# Nanobody substitutions against a Planktothrix DUF2605 protein

The target is a DUF2605 domain-containing protein from an unclassified Planktothrix.

Target sequence: MDSNWFQRSRHLLETEEISFLTQPQQFDLLNRITQAQQKVIATKTLFHATGGQVGIEMTVLIPWHKLLTECWQVSTRFRTEQANQVKN

Starting nanobody and first template, numbered sequentially: QVQLQESGGGLVAAGGSLRLSCAASGNTDGIIIIGWYRQAPGKERELVASITIYGFTWYADSVKGRFTISRDNAKNTVYLAMASLKPEDTAVYYCAAGVDDDDDDDDDDDGFNDYWGQGTQVTVSS

Folding the sequences together gives this model.
Amino acid sequence: MDSNWFQRSRHLLETEEISFLTQPQQFDLLNRITQAQQKVIATKTLFHATGGQVGIEMTVLIPWHKLLTECWQVSTRFRTEQANQVKN
Amino acid sequence: QVQLQESGGGLVAAGGSLRLSCAASGNTDGIIIIGWYRQAPGKERELVASITIYGFTWYADSVKGRFTISRDNAKNTVYLAMASLKPEDTAVYYCAAGVDDDDDDDDDDDGFNDYWGQGTQVTVSS
Repeated sequence: MDSNWFQRSRHLLETEEISFLTQPQQFDLLNRITQAQQKVIATKTLFHATGGQVGIEMTVLIPWHKLLTECWQVSTRFRTEQANQVKN
Repeated sequence: QVQLQESGGGLVAAGGSLRLSCAASGNTDGIIIIGWYRQAPGKERELVASITIYGFTWYADSVKGRFTISRDNAKNTVYLAMASLKPEDTAVYYCAAGVDDDDDDDDDDDGFNDYWGQGTQVTVSS
């Protein structure tokens, strides 16, 4: 749950221009990552504070997994396009 | 480092079935998503199906209802069962793994570390 991929995806989107996304699309993805991080932190905090009595609901997990898949597709395509730009 | 080995590709008649396998080895603890991409000649590589460490599956619209991804944790192996195959499914299929390794072997914080298999050809004839 506390993996680096949120931070790594935010860093990519904050520091690079993603050629296959419009600027609104890039901002939207960044916002969704940030909101997901905040939800995961809040859910984890509540889980620890209750000694595990508050479970992690599917309403938190499903959007998180969908976002993970989307971020992976963006990262993969970005790296592929970077490799192709070496030539002229 | 993660090594991915695909198997199961080949030539099959339209309407037929194949099952691809992707065996993962090495430092597999950091894999958080694994899946199958495909690339037909002259086309861009596209994600076909993926499965996360929690078991969430995703499918491209073009394969929903025909392809099924599954995982055998005991064997560190991911399978793609392909049914009702069409000539449009002809492509090289690549197993890929997204790794969230927060240690020292990737100093750039630009998304995932991706690992790829060598690819296996699937050819669907009419």

All structures and binding effects here are computed rather than measured, so they may be mistaken.

## 1. Ala96Met + Phe112Leu + Asp114Tyr

All three original CDR3 residues touch target Trp72. Phe112 also packs against target Trp5 and Cys71, and Asp114 hydrogen-bonds to target Thr76. As long as this set is included, the binder is predicted to fall far below the template.

No reliable pose emerges. Reshaping so much of the surface around target Trp72 may spoil the fit, but no single substitution can be blamed.

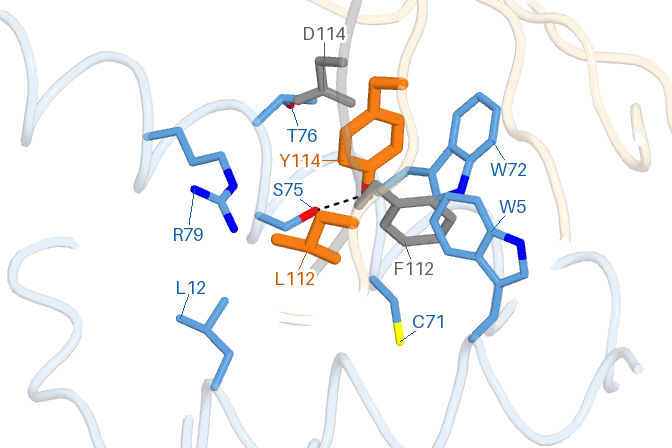
Phe112Leu and Asp114Tyr near target Trp5, Trp72 and Thr76, with old side chains gray, new ones orange and target residues blue. Here and below, any dashes link polar atoms that lie close in one sampled model; some don't hold up in repeat predictions, and the text doesn't count them.

## 2. Thr52Phe + Tyr54Glu + Asp109Glu

In CDR2, Thr52 and Tyr54 meet target His65, with Thr52 also reaching target Leu68. CDR3's Asp109 touches target His11. Predicted binding is enhanced in this mutant, which becomes the template.

Phe52 covers target His65 and Leu68 without threonine's hydrogen bond, while the glutamates make little or no contact. A broader nonpolar face may suit this stretch of helix, though that substitution is not isolated.

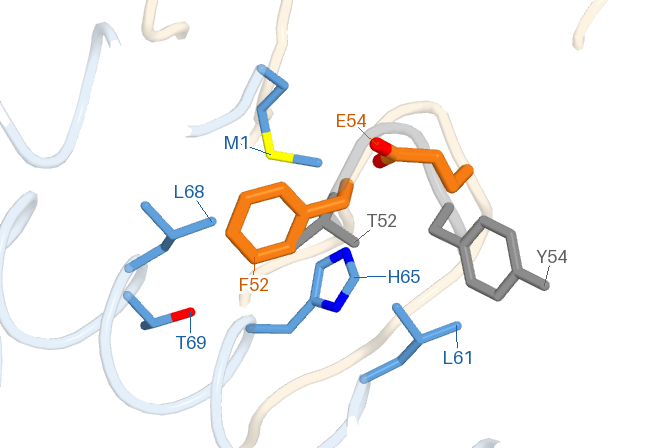
Thr52Phe and Tyr54Glu beside target Met1, His65 and Leu68.

## 3. Ile32Val + Glu54Ile + Phe56Lys + Phe112Ile

Ile32 (CDR1) and Phe112 (CDR3) lean on target Trp5. In CDR2, Glu54 grazes target His65, and Phe56 covers target Ile62 and His65. The combination is computed to be unfavorable and is dropped.

The binder cannot be placed with confidence, so the loss of two aromatic faces is only a possible explanation.

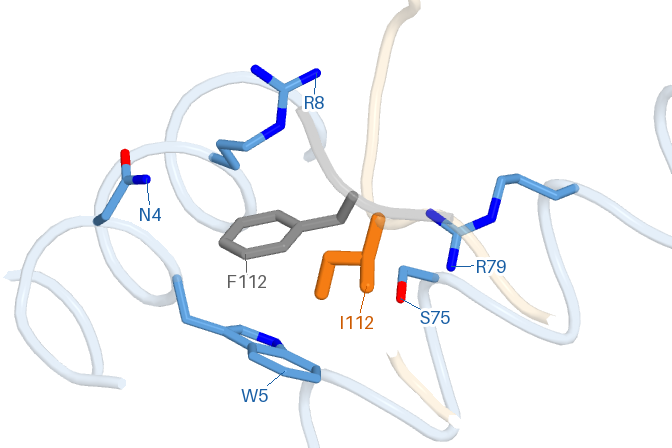
Phe112Ile overlaid on the template's pose, near target Trp5, Arg8 and Arg79.

## 4. Ile32Leu + Gly35Arg + Gly111Tyr

In CDR1, Ile32 contacts target Trp5 and Gly35 skims target Trp72. CDR3's Gly111 brushes target Arg8. Against the template, predicted binding is far weaker.

There is no dependable complex to inspect. Glycine permits tight packing and unusual backbone angles, and either bulky replacement could interfere with that.

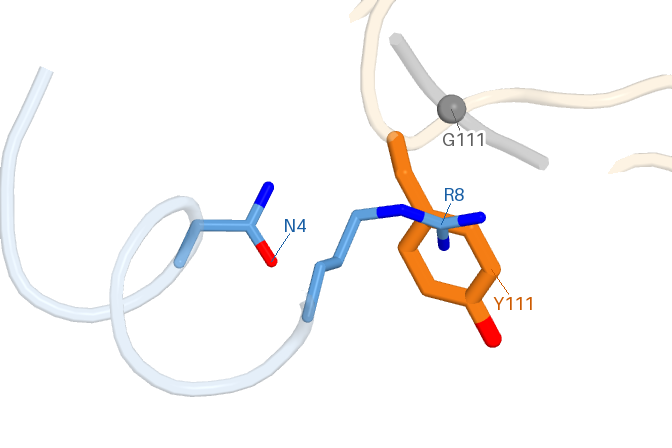
Gly111Tyr overlaid on the template's pose, near target Asn4 and Arg8.

## 5. Ile32Gly + Asp110Tyr + Asp114Thr

Ile32 rests on target Trp5. In CDR3, Asp110 and Asp114 form salt bridges with target Arg8 and Arg79, respectively. In this variant, predicted recognition improves over the template, and all three substitutions carry forward.

Tyr110 lies against target His11, Leu12, Thr15, Glu16 and Phe78, hydrogen-bonding to that glutamate. Thr114 hydrogen-bonds to target Trp72 and Thr76, while Gly32 gives up most of its contact. The new packing and hydrogen bonds plausibly outweigh the salt bridges, which often contribute little when exposed to water.

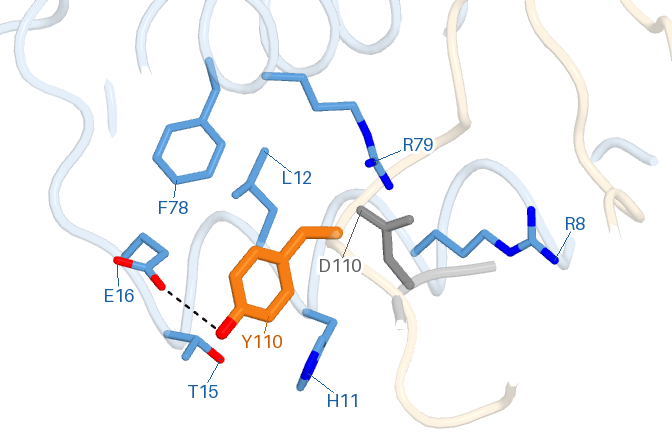
Asp110Tyr among target His11, Leu12, Glu16 and Phe78, with the old binder overlaid on the new pose.

## 6. Gly35Lys + Asp108Glu + Thr114Val

Gly35 and CDR3's Asp108 lightly touch target Trp72 and Arg8, respectively, and Thr114 hydrogen-bonds to target Trp72 and Thr76. With these substitutions included, the binder is expected to underperform the template badly.

No convincing pose results. Valine resembles threonine in shape but lacks its hydroxyl, and lysine may crowd target Trp72. Either could matter.

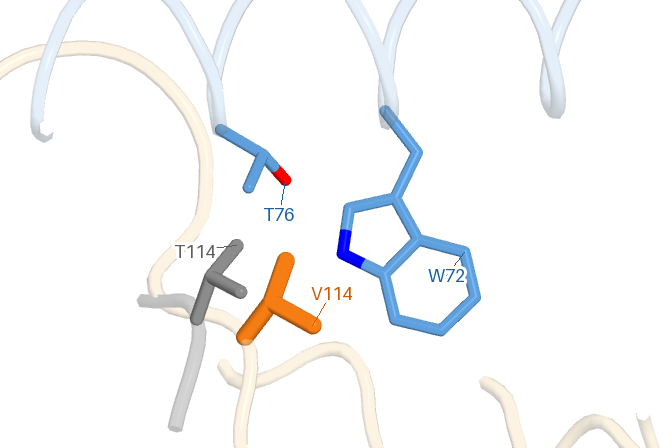
Thr114Val beside target Trp72 and Thr76.

## 7. Ile33Leu + Phe52Tyr + Phe112Tyr

These residues, one from each CDR, all contact target Trp5, and Ile33 also meets target Trp72. The mutant's predicted binding is greatly diminished.

Leu33 keeps the same partners. Tyr52 leaves target Trp5 and hydrogen-bonds to target Thr69, while Tyr112 adds contact with target Arg8. The contacts do not explain so large a drop, though burying new hydroxyls may be costly.

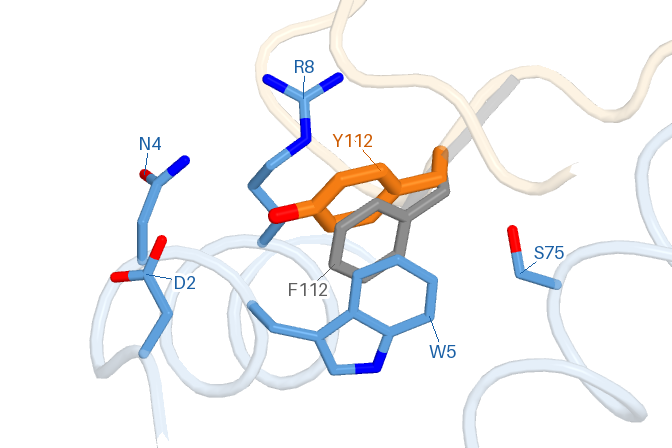
Phe112Tyr near target Trp5, Arg8 and Ser75.

## 8. Phe52Met + Phe56Leu + Ala96Gly

Phe52 touches target Trp5, His65 and Leu68, and Phe56 spans target Met58, Leu61, Ile62 and His65. Ala96 sits against target Trp72. The computed effect on binding is strongly unfavorable.

Met52 loses target Trp5, Leu56 retains only target His65, and Gly96 hardly reaches target Trp72. Thinner packing in several places at once may be responsible.

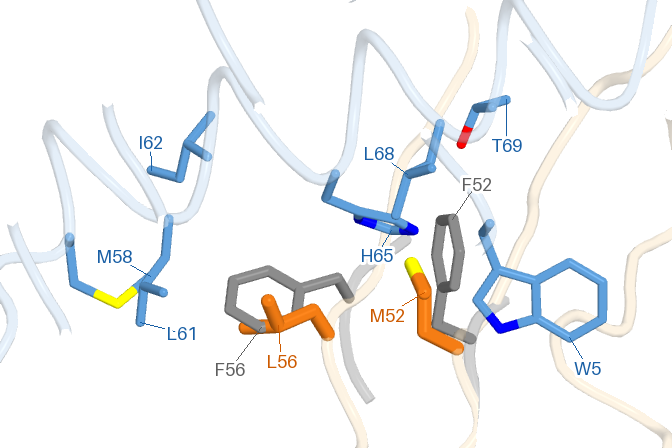
Phe56Leu and Phe52Met near target Trp5, Ile62, His65 and Leu68.

## 9. Phe52Asp + Asp100Trp + Phe112Val + Thr114Leu

Phe52 joins CDR3's Asp100 and Phe112 around target Trp5, while Thr114 bonds to target Trp72 and Thr76. Compared with the template, this design is modelled as much weaker.

Its placement is uncertain. Putting a charge where Phe52 met target Leu68, shrinking Phe112 and removing Thr114's hydroxyl are all plausible costs.

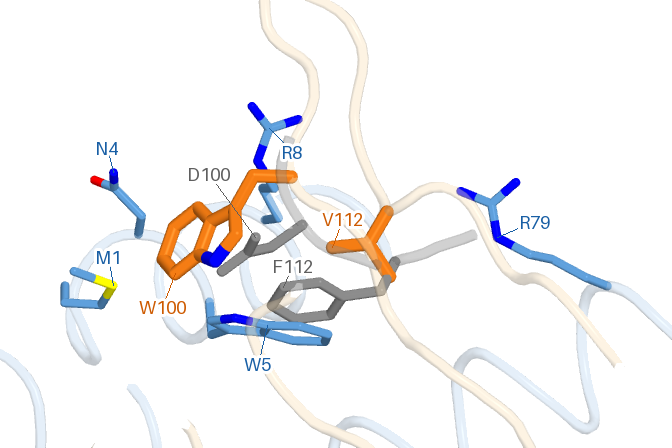
Phe112Val and Asp100Trp around target Trp5, Arg8 and Arg79.

## 10. Ser50Arg + Phe52Ile + Tyr110Leu

CDR2's Ser50 grazes target Thr69 and Trp72, Phe52 meets target Trp5, His65 and Leu68, and Tyr110 occupies the patch around target Leu12. Predicted recognition is poorer in this variant than in the template.

Arg50 adds hydrogen bonds to target His65 and Thr69. However, Ile52 keeps only target His65, and Leu110 loses target Thr15, Phe78 and the bond to Glu16. The added bonds apparently cannot offset these losses.

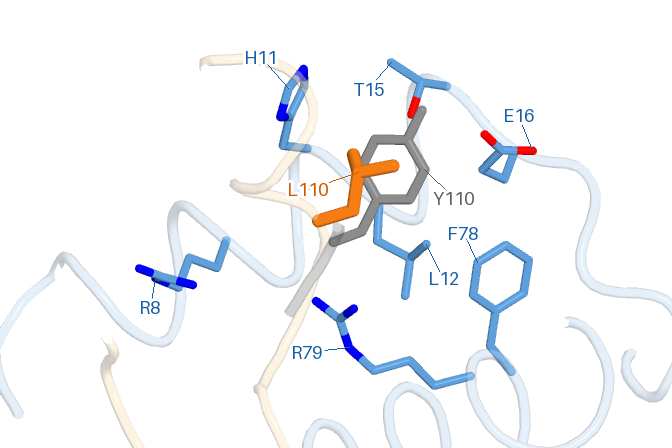
Tyr110Leu among target His11, Leu12, Glu16 and Phe78.

## 11. Gly35Ser + Phe52Thr + Phe112Arg + Asn113Ile

Gly35 lies near target Trp72, both phenylalanines touch target Trp5, and CDR3's Asn113 hydrogen-bonds to target Arg79. As long as it carries this set, the binder is predicted to trail the template by a wide margin.

No trustworthy pose is found. Polar replacements for both rings probably suit target Trp5 poorly, and even serine may crowd position 35.

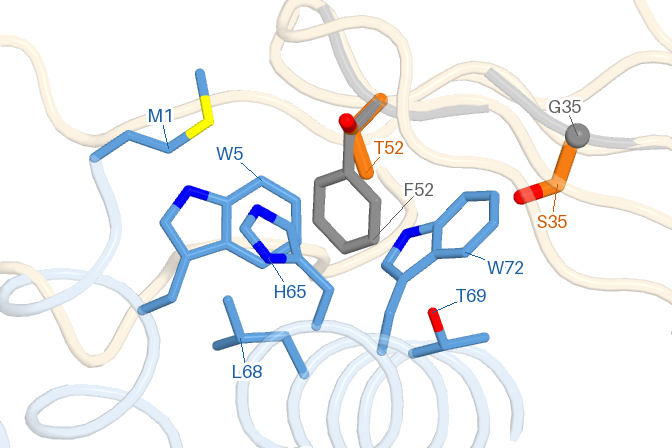
Phe52Thr and Gly35Ser overlaid on the template's pose, near target His65, Leu68 and Trp72.

## 12. Gly35Asn + Phe56Leu + Val99Leu

Gly35 skims target Trp72, Phe56 lies along the helix bearing target His65, and CDR3's Val99 has no stable partner. Computed binding is sharply diminished in this mutant.

The pose is again unresolved, as with every Gly35 replacement so far. That suggests little room for a side chain there, although other substitutions always accompany it.

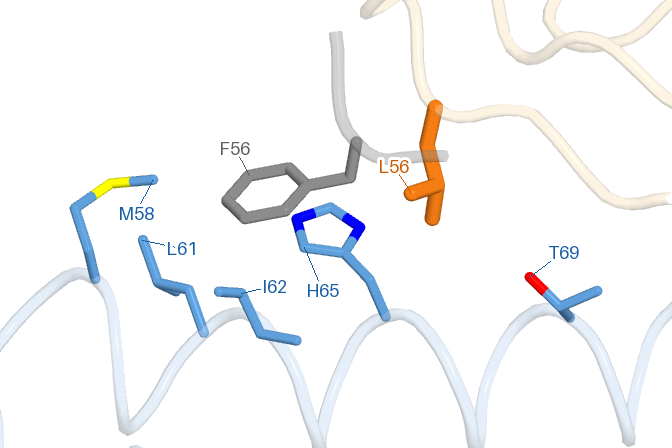
Phe56Leu beside target Met58, Leu61, Ile62 and His65.

## 13. Phe52Tyr + Asp100Pro + Tyr110Arg

Phe52 and Asp100 touch target Trp5, the latter with a hydrogen bond, and Tyr110 reaches target Glu16 and Phe78. The predicted effect is unfavorable.

Arg110 forms a salt bridge with target Glu16 but loses target Phe78. Pro100 no longer hydrogen-bonds to target Trp5, and Tyr52 trades that tryptophan for target Thr69. Charge pairing seems insufficient to cover these losses.

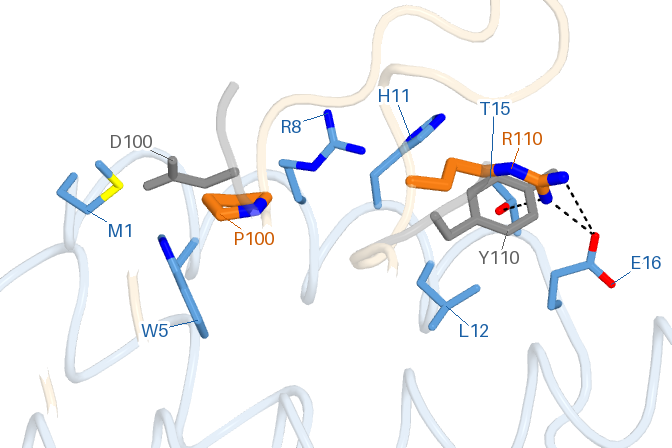
Tyr110Arg and Asp100Pro near target Trp5, Arg8 and Glu16.

## 14. Ile31Trp + Gly32Tyr + Trp58Asn + Glu109Gln

CDR1's Ile31 has no steady partner, and Gly32 brushes target Trp5. CDR2's Trp58 rests on target Thr69, and Glu109 forms a salt bridge with target Arg79. Relative to the template, modelled binding is weaker.

Trp31 stays out of contact, Tyr32 reaches target Met1 and Trp5, and Asn58 hydrogen-bonds to target Thr69. Losing Trp58's broad ring or the salt bridge may outweigh those gains.

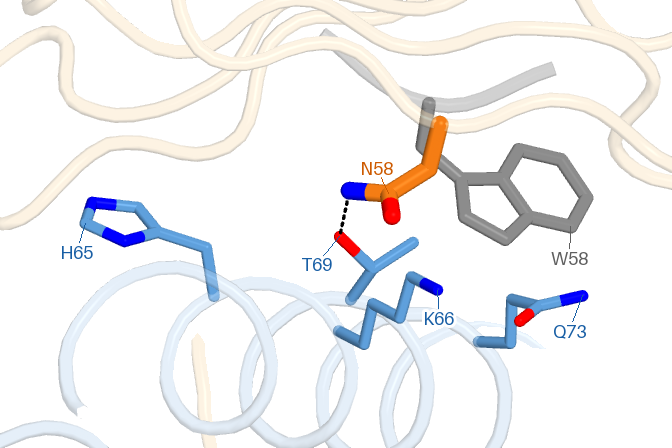
Trp58Asn beside target Lys66, Thr69 and Gln73.

## 15. Gly98Ala

CDR3's Gly98 only just reaches target Trp72. In the Gly98Ala variant, predicted recognition is improved, making it the new template.

Ala98 packs against both target Trp5 and Trp72, and framework Tyr37 gains a hydrogen bond to target Thr76 as Thr114 loses its own. Here the credit belongs to one substitution. The methyl group probably fills a small gap by the two rings, and may also stiffen the backbone.

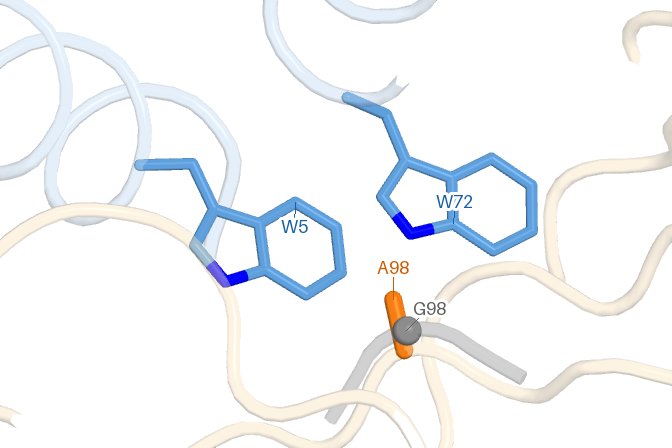
Gly98Ala with target Trp5 and Trp72.

## 16. Phe52Leu + Tyr110Leu + Phe112Tyr

Phe52 covers target His65 and Leu68, Tyr110 fills the patch around target Leu12, and Phe112 meets target Trp5, Cys71, Trp72 and Ser75. With this trio included, the binder is expected to do far worse than the template.

Leu52 keeps its partners and Tyr112 adds hydrogen bonds, but Leu110 holds only target Leu12. The emptied patch is a likely cost, perhaps compounded by Tyr112's hydroxyl entering a largely nonpolar site.

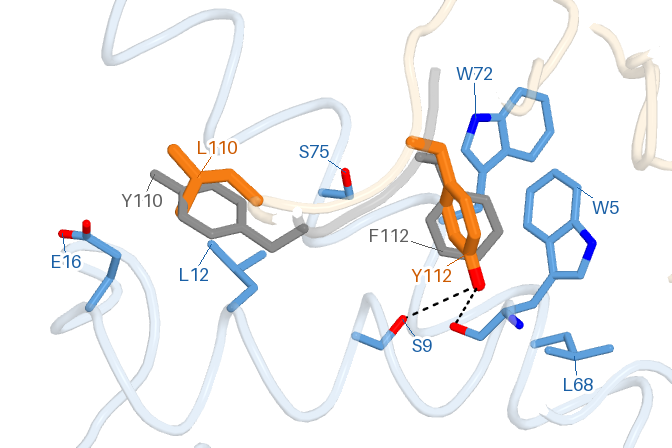
Phe112Tyr and Tyr110Leu near target Trp5, Ser9, Leu12 and Trp72.

## 17. Ala96Gly + Asp108Glu + Tyr110Phe + Asn113Met

Within CDR3, Ala96 touches target Trp72 and Asp108 pairs with target Arg79. Tyr110 and Asn113 hydrogen-bond to target Glu16 and Arg8, respectively. The mutant shows diminished predicted binding.

Phe110 keeps target His11, Leu12 and Phe78 but loses target Glu16, hinting that tyrosine's hydroxyl matters. The other three interactions also fade, so the cost may be shared.

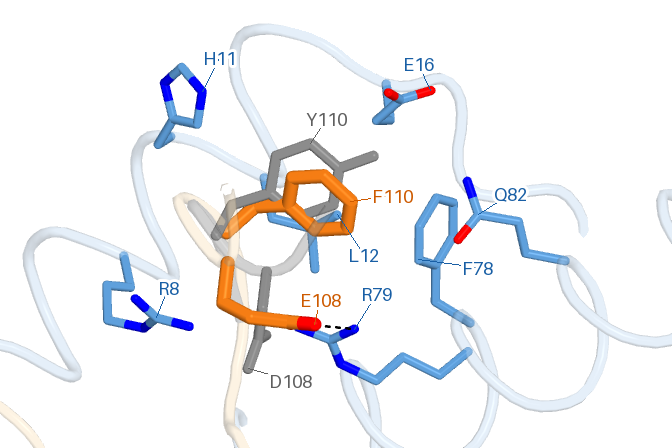
Tyr110Phe and Asp108Glu near target Arg8, Glu16, Phe78 and Arg79.

## 18. Gly30Ser + Ile53Ser + Phe56Thr + Thr57Leu

Phe56 lies against target Met58, Leu61 and His65. Gly30 in CDR1 and Ile53 and Thr57 in CDR2 lack steady contacts. The computed effect is favorable, and the set is kept.

Thr56 hydrogen-bonds to target His65, which Glu54 now also presses against, while the other new residues stay off the target. Phe56's wider packing thus appears dispensable. The hydrogen bond may help, but so might a change in loop shape.

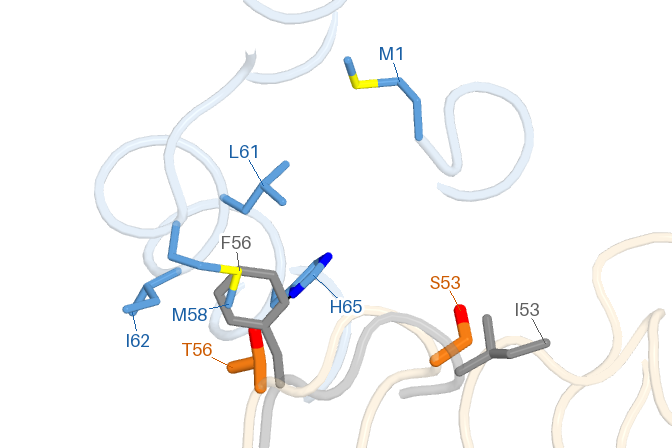
Phe56Thr and Ile53Ser near target Met58, Leu61 and His65.

## What the predictions favor

Design 18 is the overall best. It accumulates the substitutions of designs 2, 5, 15 and 18, has a confidently modelled interface, and is predicted to bind far better than the start.

Final sequence: QVQLQESGGGLVAAGGSLRLSCAASGNTDSIGIIGWYRQAPGKERELVASIFSEGTLWYADSVKGRFTISRDNAKNTVYLAMASLKPEDTAVYYCAAAVDDDDDDDDDEYGFNTYWGQGTQVTVSS

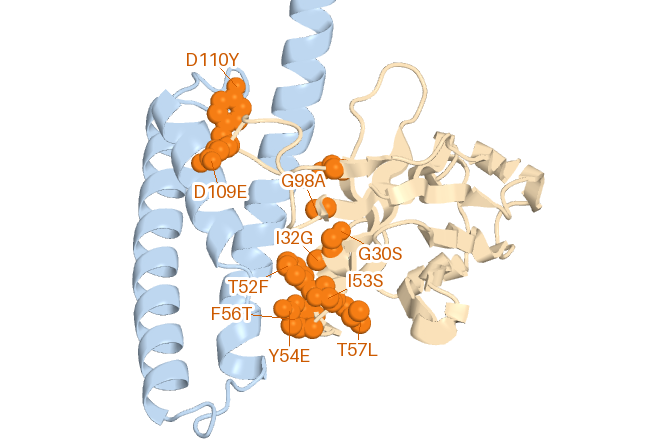
The final complex, with the target pale blue, the binder pale orange and side chains that differ from the start as orange spheres.

The predictions favor close nonpolar packing around target Trp5 and Trp72, supplied by binder Ile33, Ala96, Ala98 and Phe112, with framework Tyr37 and Leu47 alongside. At binder position 110 they favor tyrosine, which combines packing against target Leu12 and Phe78 with a hydrogen bond to target Glu16. Phenylalanine suits position 52, against target His65 and Leu68. Small hydrogen-bonding side chains fit at 56 and 114, where threonines engage target His65 and Trp72, respectively.

The predictions argue against adding a side chain at binder Gly35, replacing Phe112 or Phe52 even with tyrosine, trimming Ala96, or making position 114 bulky or nonpolar. Extra hydrogen bonds and salt bridges often fail to compensate for lost packing. Only Gly98Ala is tested alone, so the other preferences are inferred from combinations.